How can an antibody grip exposed hydrophobic side chains while accommodating the charges beside them? This site on an ACB domain-containing protein from Pleosporales sets two loop methionines next to a helix bearing a phenylalanine and lysines.

Target sequence: MPSAKFEEVYKKTREIKTGPSNDDLLNLYAYAKVAQGEDIEKAPKPGMMDFTGKAKRKRWQEVVDANTSQADAEKKYIELGESLIKTHLK

Starting antibody Fv: VH: EVQLVQSGAEVKKPGSSVKVSCKASGGSFGKYLTSWVRQAPGQGLEWMGGIVAGYNVENYAQKFQGRVTITADESTSTAYMELSSLRSEDTAVYYCARSNTKLGLRFDSWGQGTLVTVSS VL: NFMLTQPHSVSESPGKTVTISCTRSSGSIGSGDVYWYQQRPGSAPTTVIYRNNKRPSGVPDRFSGSIDSSSNSASLTISGLKTEDEADYYCQSYDDGLDSLVFGGGTKLTVL

A model of the two together, with the target as the first chain:
């Protein structure tokens, strides 16, 4: 189960409407999936036209392939999320 | 509106590799699918694969899996297609092609073509 | 995967109408959009129909596309044929569920 701090940052990052780069958004997505214990092998594969979905799955797979633990993914999410909140949400 | 300019013709020996470039100008690059399509002499069109550079996401036709590598350099707006283990039947004109709409799978703009000849 | 089959050649006189068929071998023609390309000798292809029946800017309205689910095919229809329409024509389709993008074998149109 992710920590209360993770849940707090997760809610606040979803309030950011514009500003973060695509790379930052892909990293937030992938770190959240791993922190939440999602199984990439059970996730539906995106179709040929769904390039955004393909990019999300690719970044998620990279985080999994790096052997990122749920705890480490949570930490990375909080660090990136707090930085983006400070920059783009007031 | 986008113009696609490809590298020049190449003559290759069987068993070697070829890398063809495709530079996009006159528009945005990273959010568009850039595809590679080949055409052997007197034959039809054959899709090989494509890449969306801004997402660094590629897709390959099953026939070419393991022999083709498609890459892109967003800073130069250039896509690349490398075909390895060349055979005589790989002799073809290789086109890059692109949608005029973001992330489209249609081919609205085409490069001039690059003739790759594989002969001993 | 699936194949798209086109007649090897068709011919017709100026001013007349020609229809070029594109038949899908397996699965439904309706499972993916169909595109049509014109290629003159020595030139790269150009799009004449996208998303089954739509024309890019600059393509005359005498070019039209259609889908027929009963014959599992798409068609390119060219009315008021002109000698400049003489070219090779390719259909192309993709199927999102199969992650597959396929060209037809091409049709040589001769305008006599």
């Amino acid at each position: 189960m992710p920590s209360a701090k993770f849940e707090e940052v997760y809610k606040k990052t979803r309030e950011i409407k514009t500003g973060p780069s695509n790379d930052d958004l892909l990293n937030l997505y992938a770190y959240a999936k791993v922190a939440q214990g999602e199984d990439i092998e059970k996730a539906p594969k995106p179709g040929m036209m769904d390039f955004t979905g393909k990019a999300k799955r690719k970044r998620w797979q990279e985080v999994v392939d790096a052997n990122t633990s749920q705890a480490d993914a949570e930490k990375k999410y909080i660090e990136l999320g707090e930085s983006l909140i400070k920059t783009h949400l007031k | 509106e986008v113009q696609l300019v490809q590298s020049g013709a190449e003559v290759k020996k069987p068993g070697s590799s070829v890398k063809v470039s495709c530079k996009a100008s006159g528009g945005s690059f990273g959010k568009y699918l850039t595809s590679w399509v080949r055409q052997a002499p007197g034959q039809g069109l054959e899709w090989m694969g494509g890449i969306v550079a801004g997402y660094n996401v590629e897709n390959y036709a099953q026939k070419f899996q393991g022999r083709v590598t498609i890459t892109a350099d967003e800073s130069t707006s250039t896509a690349y297609m490398e075909l390895s283990s060349l055979r005589s039947e790989d002799t073809a004109v290789y086109y890059c092609a692109r949608s005029n709409t973001k992330l489209g799978l249609r081919f609205d703009s085409w490069g001039q073509g690059t003739l790759v000849t594989v002969s001993s | 995967n699936f194949m798209l089959t086109q007649p090897h050649s068709v011919s017709e006189s100026p001013g007349k109408t020609v229809t070029i068929s594109c038949t899908r071998s397996s699965g439904s023609i309706g499972s993916g959009d169909v595109y049509w390309y014109q290629q003159r000798p020595g030139s790269a292809p150009t799009t004449v129909i996208y998303r089954n029946n739509k024309r890019p800017s600059g393509v005359p309205d005498r070019f039209s596309g259609s889908i027929d689910s009963s014959s599992n095919s798409a068609s390119l229809t060219i009315s008021g044929l002109k000698t400049e329409d003489e070219a090779d024509y390719y259909c192309q389709s993709y199927d999102d569920g199969l992650d597959s993008l396929v060209f037809g074998g091409g049709t040589k149109l001769t305008v006599l």

Numbering runs sequentially along each chain. All structures and binding effects here are computed estimates, with no experimental test behind them.

Initially, heavy-chain Leu33, Val52 and Leu103 surround target Phe51, while heavy-chain Trp47 and Leu105 meet target Met48 and Met49, respectively. Light-chain Asp99 forms a salt bridge with target Lys54. This design is the first reference, and any candidate that outranks the reference replaces it.

## Candidate 1

What does heavy-chain E58R do in CDR-H2?

The candidate ranks lower and is dropped. Heavy-chain Glu58 only grazes target Lys58, and with arginine the model finds no reliable binding arrangement. Repulsion between positive charges is a plausible cause.

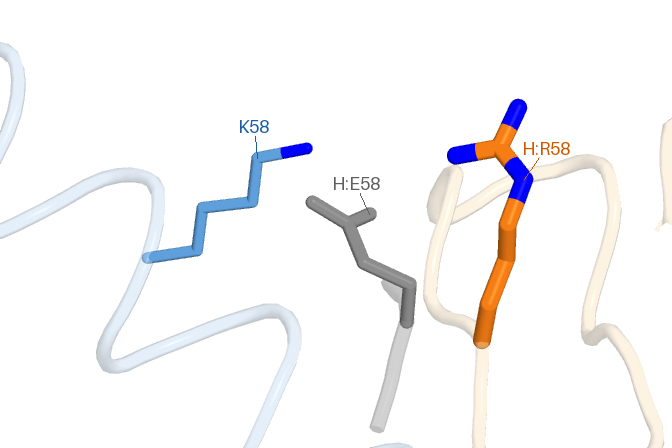
Heavy-chain E58R beside target Lys58, with the old side chain gray, the new one orange and the target blue. Throughout, dashed lines are the polar contacts of just the one model drawn; the text follows the consensus of the predictions, so the two can differ.

## Candidate 2

How does heavy-chain V57Q fare in the same loop?

It gives a poorer predicted binder, so valine stays. Valine rests against target Lys54 and Ala55, whereas glutamine's placement is uncertain. A longer, polar side chain may fit this spot badly.

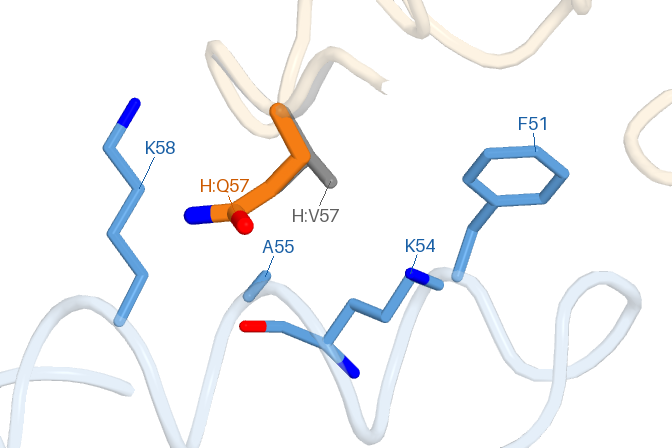
Heavy-chain V57Q overlaid on the reference pose, with target Phe51, Lys54, Ala55 and Lys58.

## Candidate 3

What if heavy-chain E58L accompanies light-chain D96W in CDR-L3?

The pair is predicted to bind more weakly and is discarded. The original acids lightly brush the target, the glutamate at Lys58 and the aspartate at Gly47 and Met48. Without a dependable model of the new complex, contacts cannot explain the loss.

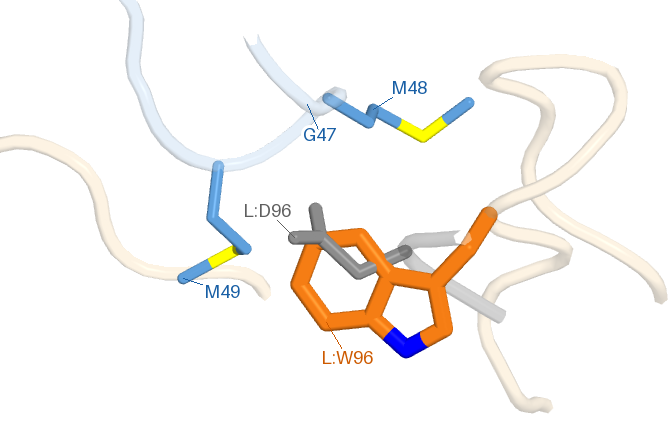
Light-chain D96W near target Gly47, Met48 and Met49.

## Candidate 4

What follows from heavy-chain N59R with light-chain Y94D?

A weaker binder is expected, and neither change is kept. Heavy-chain Asn59 skims target Met48 and Lys54, while light-chain Tyr94 lies against target Met49. The new geometry is unresolved, but either adding positive charge near lysine or removing a ring from methionine could be costly.

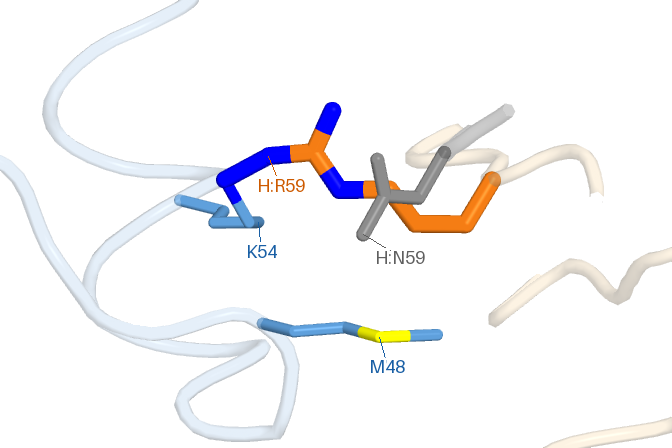
Heavy-chain N59R near target Met48 and Lys54.

## Candidate 5

How do heavy-chain V57Q and E58W combine with light-chain D99M?

They rank lower, leaving the reference in place. Light-chain Asp99 pairs with target Lys54 and hydrogen-bonds to the backbone of target Met48, roles that suit methionine poorly. However, the complex is uncertain and V57Q is already unfavorable alone, so D99M cannot be singled out.

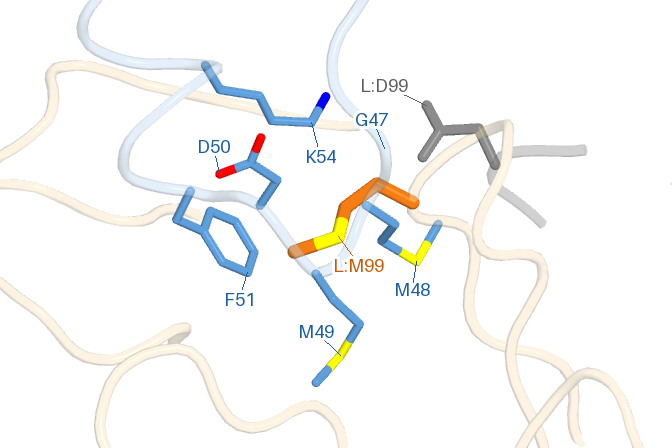
Light-chain D99M overlaid on the reference pose, with target residues including Met48 and Lys54.

## Candidate 6

Does heavy-chain E58Q alter the prediction?

Predicted binding is about the same, and glutamate stays. Both side chains make only glancing contact with target Lys58, suggesting that the negative charge contributes little in this reference.

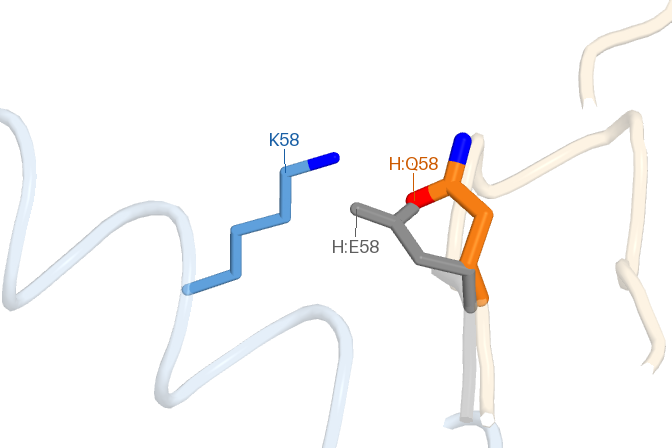
Heavy-chain E58Q beside target Lys58.

## Candidate 7

What happens with heavy-chain L105W in CDR-H3?

This candidate is predicted to bind more tightly and becomes the reference. Leucine contacts target Met49, while tryptophan reaches both Met48 and Met49. Its broad ring probably offers these flexible, nonpolar side chains more surface to settle against. Elsewhere, heavy-chain Tyr55 and Thr101 gain contact with target Phe51, and the tyrosine hydrogen-bonds to target Thr52.

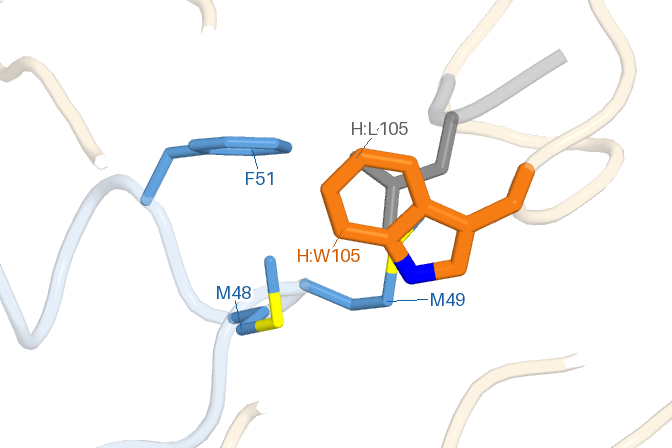
Heavy-chain L105W with target Met48, Met49 and Phe51.

## Candidate 8

What comes of heavy-chain Y55F together with light-chain D96F and L101F?

The result is a far poorer predicted binder and is set aside. Heavy-chain Tyr55 touches target Phe51, Thr52 and Ala55, and phenylalanine lacks its hydrogen-bonding hydroxyl. Both light-chain positions lie at the fringe of target Met48, where rings might crowd the loop. No trustworthy pose emerges to separate these possibilities.

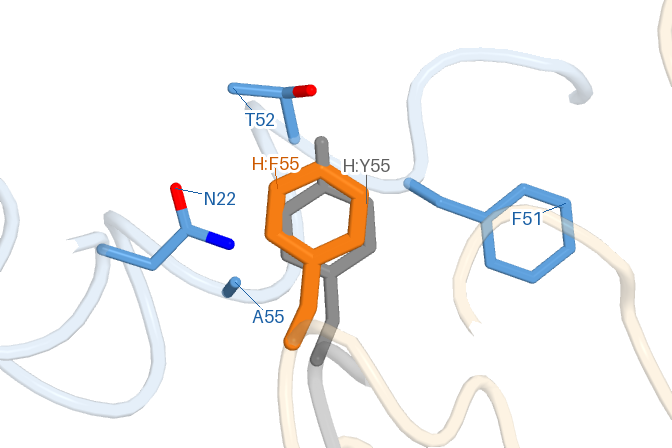
Heavy-chain Y55F with target Asn22, Phe51, Thr52 and Ala55.

## Candidate 9

Where do heavy-chain N59F and L103E leave the design?

It ranks higher, and both changes carry forward. Heavy-chain Asn59, by now hydrogen-bonded to target Lys54, gives way to a ring touching target Met48, Phe51 and Lys54. Heavy-chain position 103 has no persistent contact in either design. Heavy-chain Trp105 also gains target Phe51, and light-chain Leu101 gains target Met48.

The added packing may outweigh the heavy chain's losses: Leu33 leaves target Phe51, Tyr55 loses its hydrogen bond, and Glu58 loses a salt bridge it had acquired with target Lys58. Neither change is tested alone.

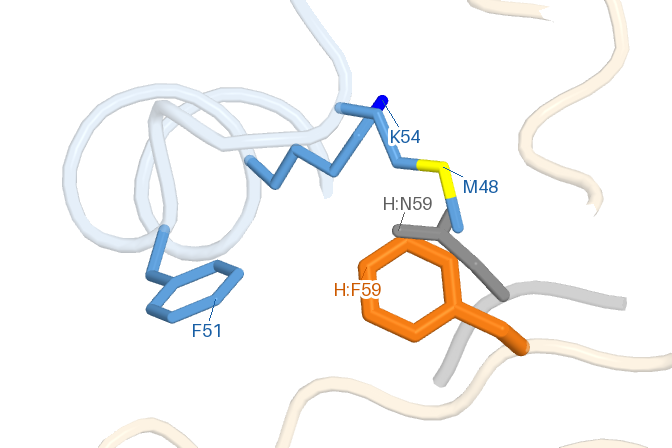
Heavy-chain N59F with target Met48, Phe51 and Lys54.

## Candidate 10

What is the effect of heavy-chain N56Y in CDR-H2?

The candidate is expected to be a weaker binder, so the reference stands. Tyrosine keeps the backbone hydrogen bond to target Lys58 and adds contact with target Leu26. These contacts do not account for the decline.

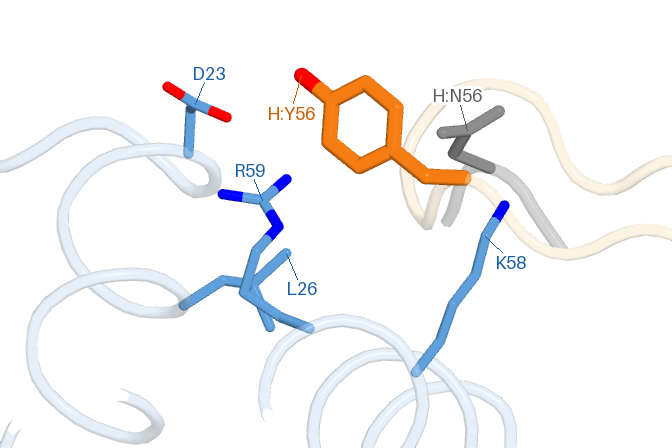
Heavy-chain N56Y with target Asp23, Leu26, Lys58 and Arg59.

## Candidate 11

What if heavy-chain N56Y comes with heavy-chain Y55L and light-chain S31K?

This is a better predicted binder and the new reference. Heavy-chain Leu55 keeps target Phe51 but releases Thr52, while heavy-chain Tyr56 now leans on target Asp23 and retains its backbone bond. Light-chain position 31 makes no lasting contact before or after.

In the heavy chain, Gly54 gains a backbone hydrogen bond to target Asn22, Leu33 returns to target Phe51, and Glu58 regains its salt bridge, although some methionine packing is lost. The smaller leucine may let CDR-H2 settle differently around the tyrosine, but the result belongs to the changes together.

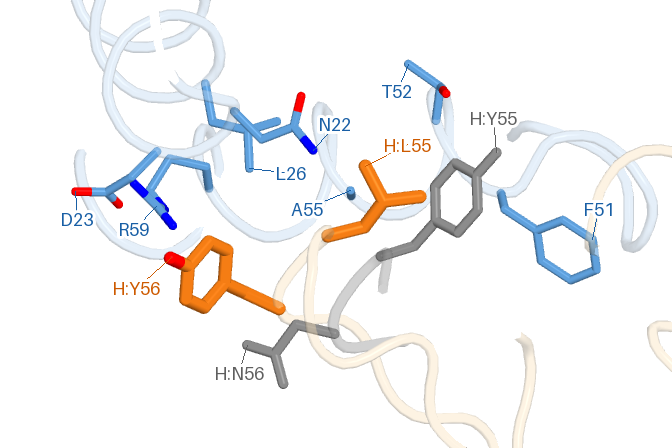
Heavy-chain Y55L and N56Y with target residues including Asn22, Asp23, Phe51 and Thr52.

## Candidate 12

How does heavy-chain G30S fare alongside the heavy-chain reversion Y56N?

The pair ranks lower and is not kept. Heavy-chain position 30, in CDR-H1, has no stable contact either way. Asparagine preserves the backbone bond to target Lys58 but loses target Asp23, while heavy-chain Leu55 gains target Ala55. Tyrosine appears useful in this setting, though G30S may contribute to the decline.

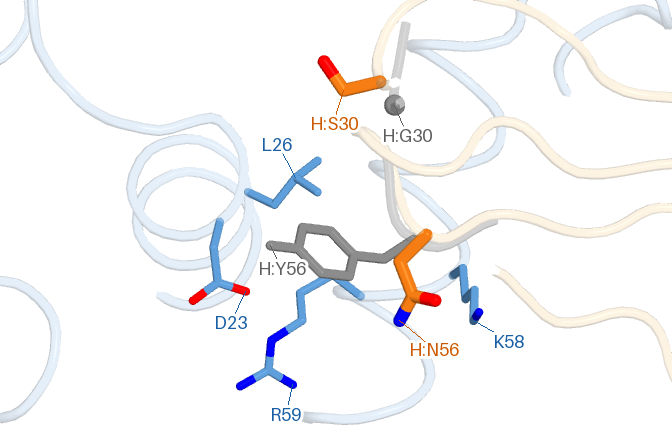
Heavy-chain Y56N and G30S with target Asp23, Leu26, Lys58 and Arg59.

## Candidate 13

What does heavy-chain E58D do?

It is predicted to weaken binding, so glutamate remains. Both acids form a salt bridge with target Lys58, leaving no obvious explanation in the contacts. The shorter aspartate may reach its partner with less favorable geometry.

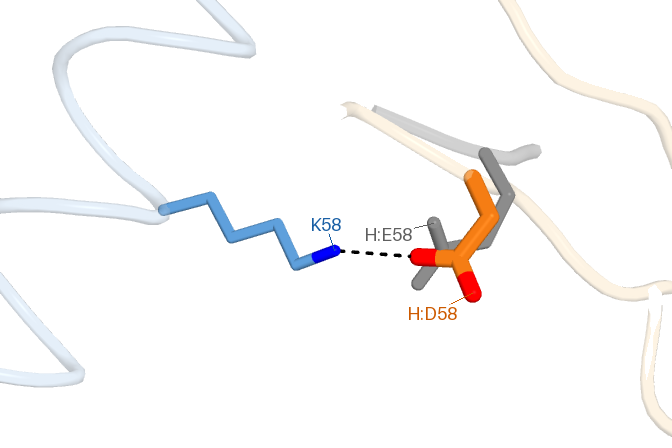
Heavy-chain E58D beside target Lys58.

## Candidate 14

How does the design respond to heavy-chain F59K?

It is expected to be a much weaker binder, and the change is dropped. Phenylalanine lies against target Phe51 and Lys54, whereas lysine touches target Met48 and brings its positive charge close to target Lys54. Repulsion probably outweighs the packing gained elsewhere on target Leu26, Met48 and Met49.

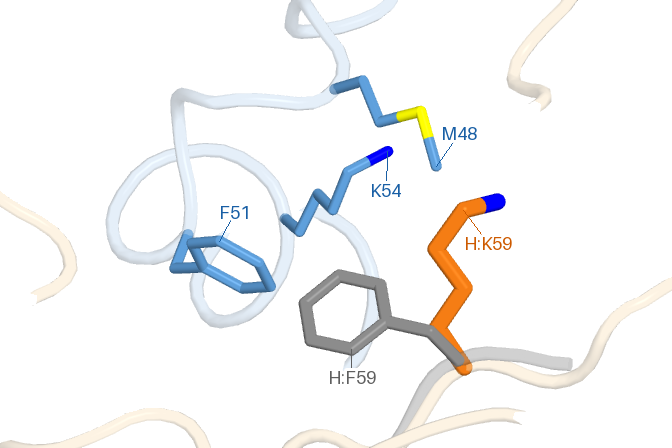
Heavy-chain F59K with target Met48, Phe51 and Lys54.

## Candidate 15

How does the design respond to heavy-chain F59D?

It is predicted to bind more tightly and becomes the reference. Aspartate keeps contact with target Phe51 and Lys54 and forms a salt bridge to that lysine, while light-chain Asp99 loses its own. Heavy-chain Trp47, Val57 and Trp105 gain target Met48, Phe51 and Met49, respectively. The contrast with F59K suggests that complementary charge matters more here than an aromatic ring.

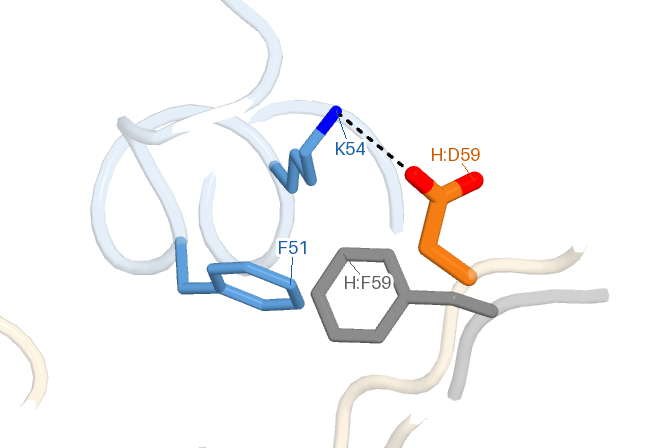
Heavy-chain F59D with target Phe51 and Lys54.

## Candidate 16

What results from heavy-chain L55F and Y56D?

The candidate ranks far lower, and neither change is kept. Phenylalanine contacts target Ala55 in place of Phe51, while aspartate trades packing on target Asp23 for a salt bridge to target Lys58. Heavy-chain Asp59 also leaves target Phe51, and the hydrogen bond to target Met48's backbone passes from light-chain Asp96 to Asp99. The added charge pair apparently cannot offset the disturbed packing.

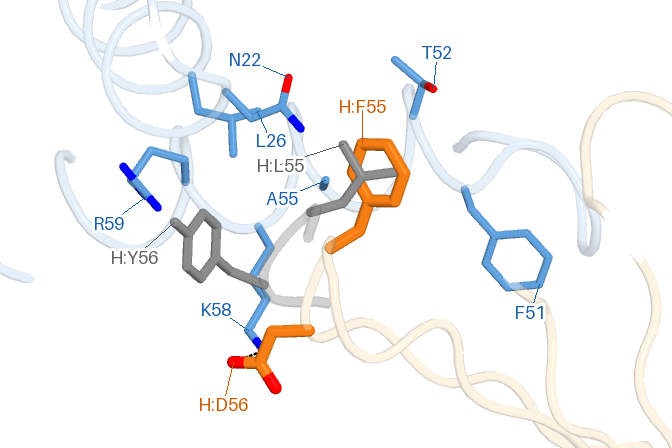
Heavy-chain L55F and Y56D with target residues including Phe51, Ala55 and Lys58.

## What the predictions favor

Candidate 15 is the best overall and a far better predicted binder than the starting design.

Its sequence: VH: EVQLVQSGAEVKKPGSSVKVSCKASGGSFGKYLTSWVRQAPGQGLEWMGGIVAGLYVEDYAQKFQGRVTITADESTSTAYMELSSLRSEDTAVYYCARSNTKEGWRFDSWGQGTLVTVSS VL: NFMLTQPHSVSESPGKTVTISCTRSSGSIGKGDVYWYQQRPGSAPTTVIYRNNKRPSGVPDRFSGSIDSSSNSASLTISGLKTEDEADYYCQSYDDGLDSLVFGGGTKLTVL

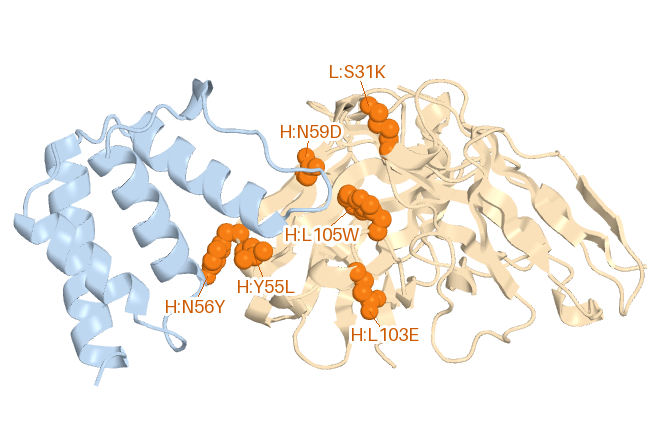
The final complex, with the target pale blue, the binder pale orange and side chains that differ from the start as orange spheres.

The predictions favor nonpolar cover for target Phe51, supplied by heavy-chain Leu33, Val52, Leu55 and Val57, and a broad ring, heavy-chain Trp105, across target Met48 and Met49. Heavy-chain Trp47 and light-chain Leu101 also enclose target Met48, whose backbone hydrogen-bonds to light-chain Asp96.

Beside this patch, the models prefer acids facing the lysines: heavy-chain Asp59 for target Lys54 and the longer heavy-chain Glu58 for target Lys58. Backbone hydrogen bonds link heavy-chain Gly54 and Tyr56 to target Asn22 and Lys58, though the tyrosine is favored only in designs that also carry heavy-chain Leu55 and light-chain Lys31.

The predictions argue against positive charge at heavy-chain positions 58 and 59 and glutamine at heavy-chain position 57. Phenylalanine at heavy-chain position 55 and aromatic rings at light-chain position 96 also look unfavorable, although that evidence comes only from combined changes.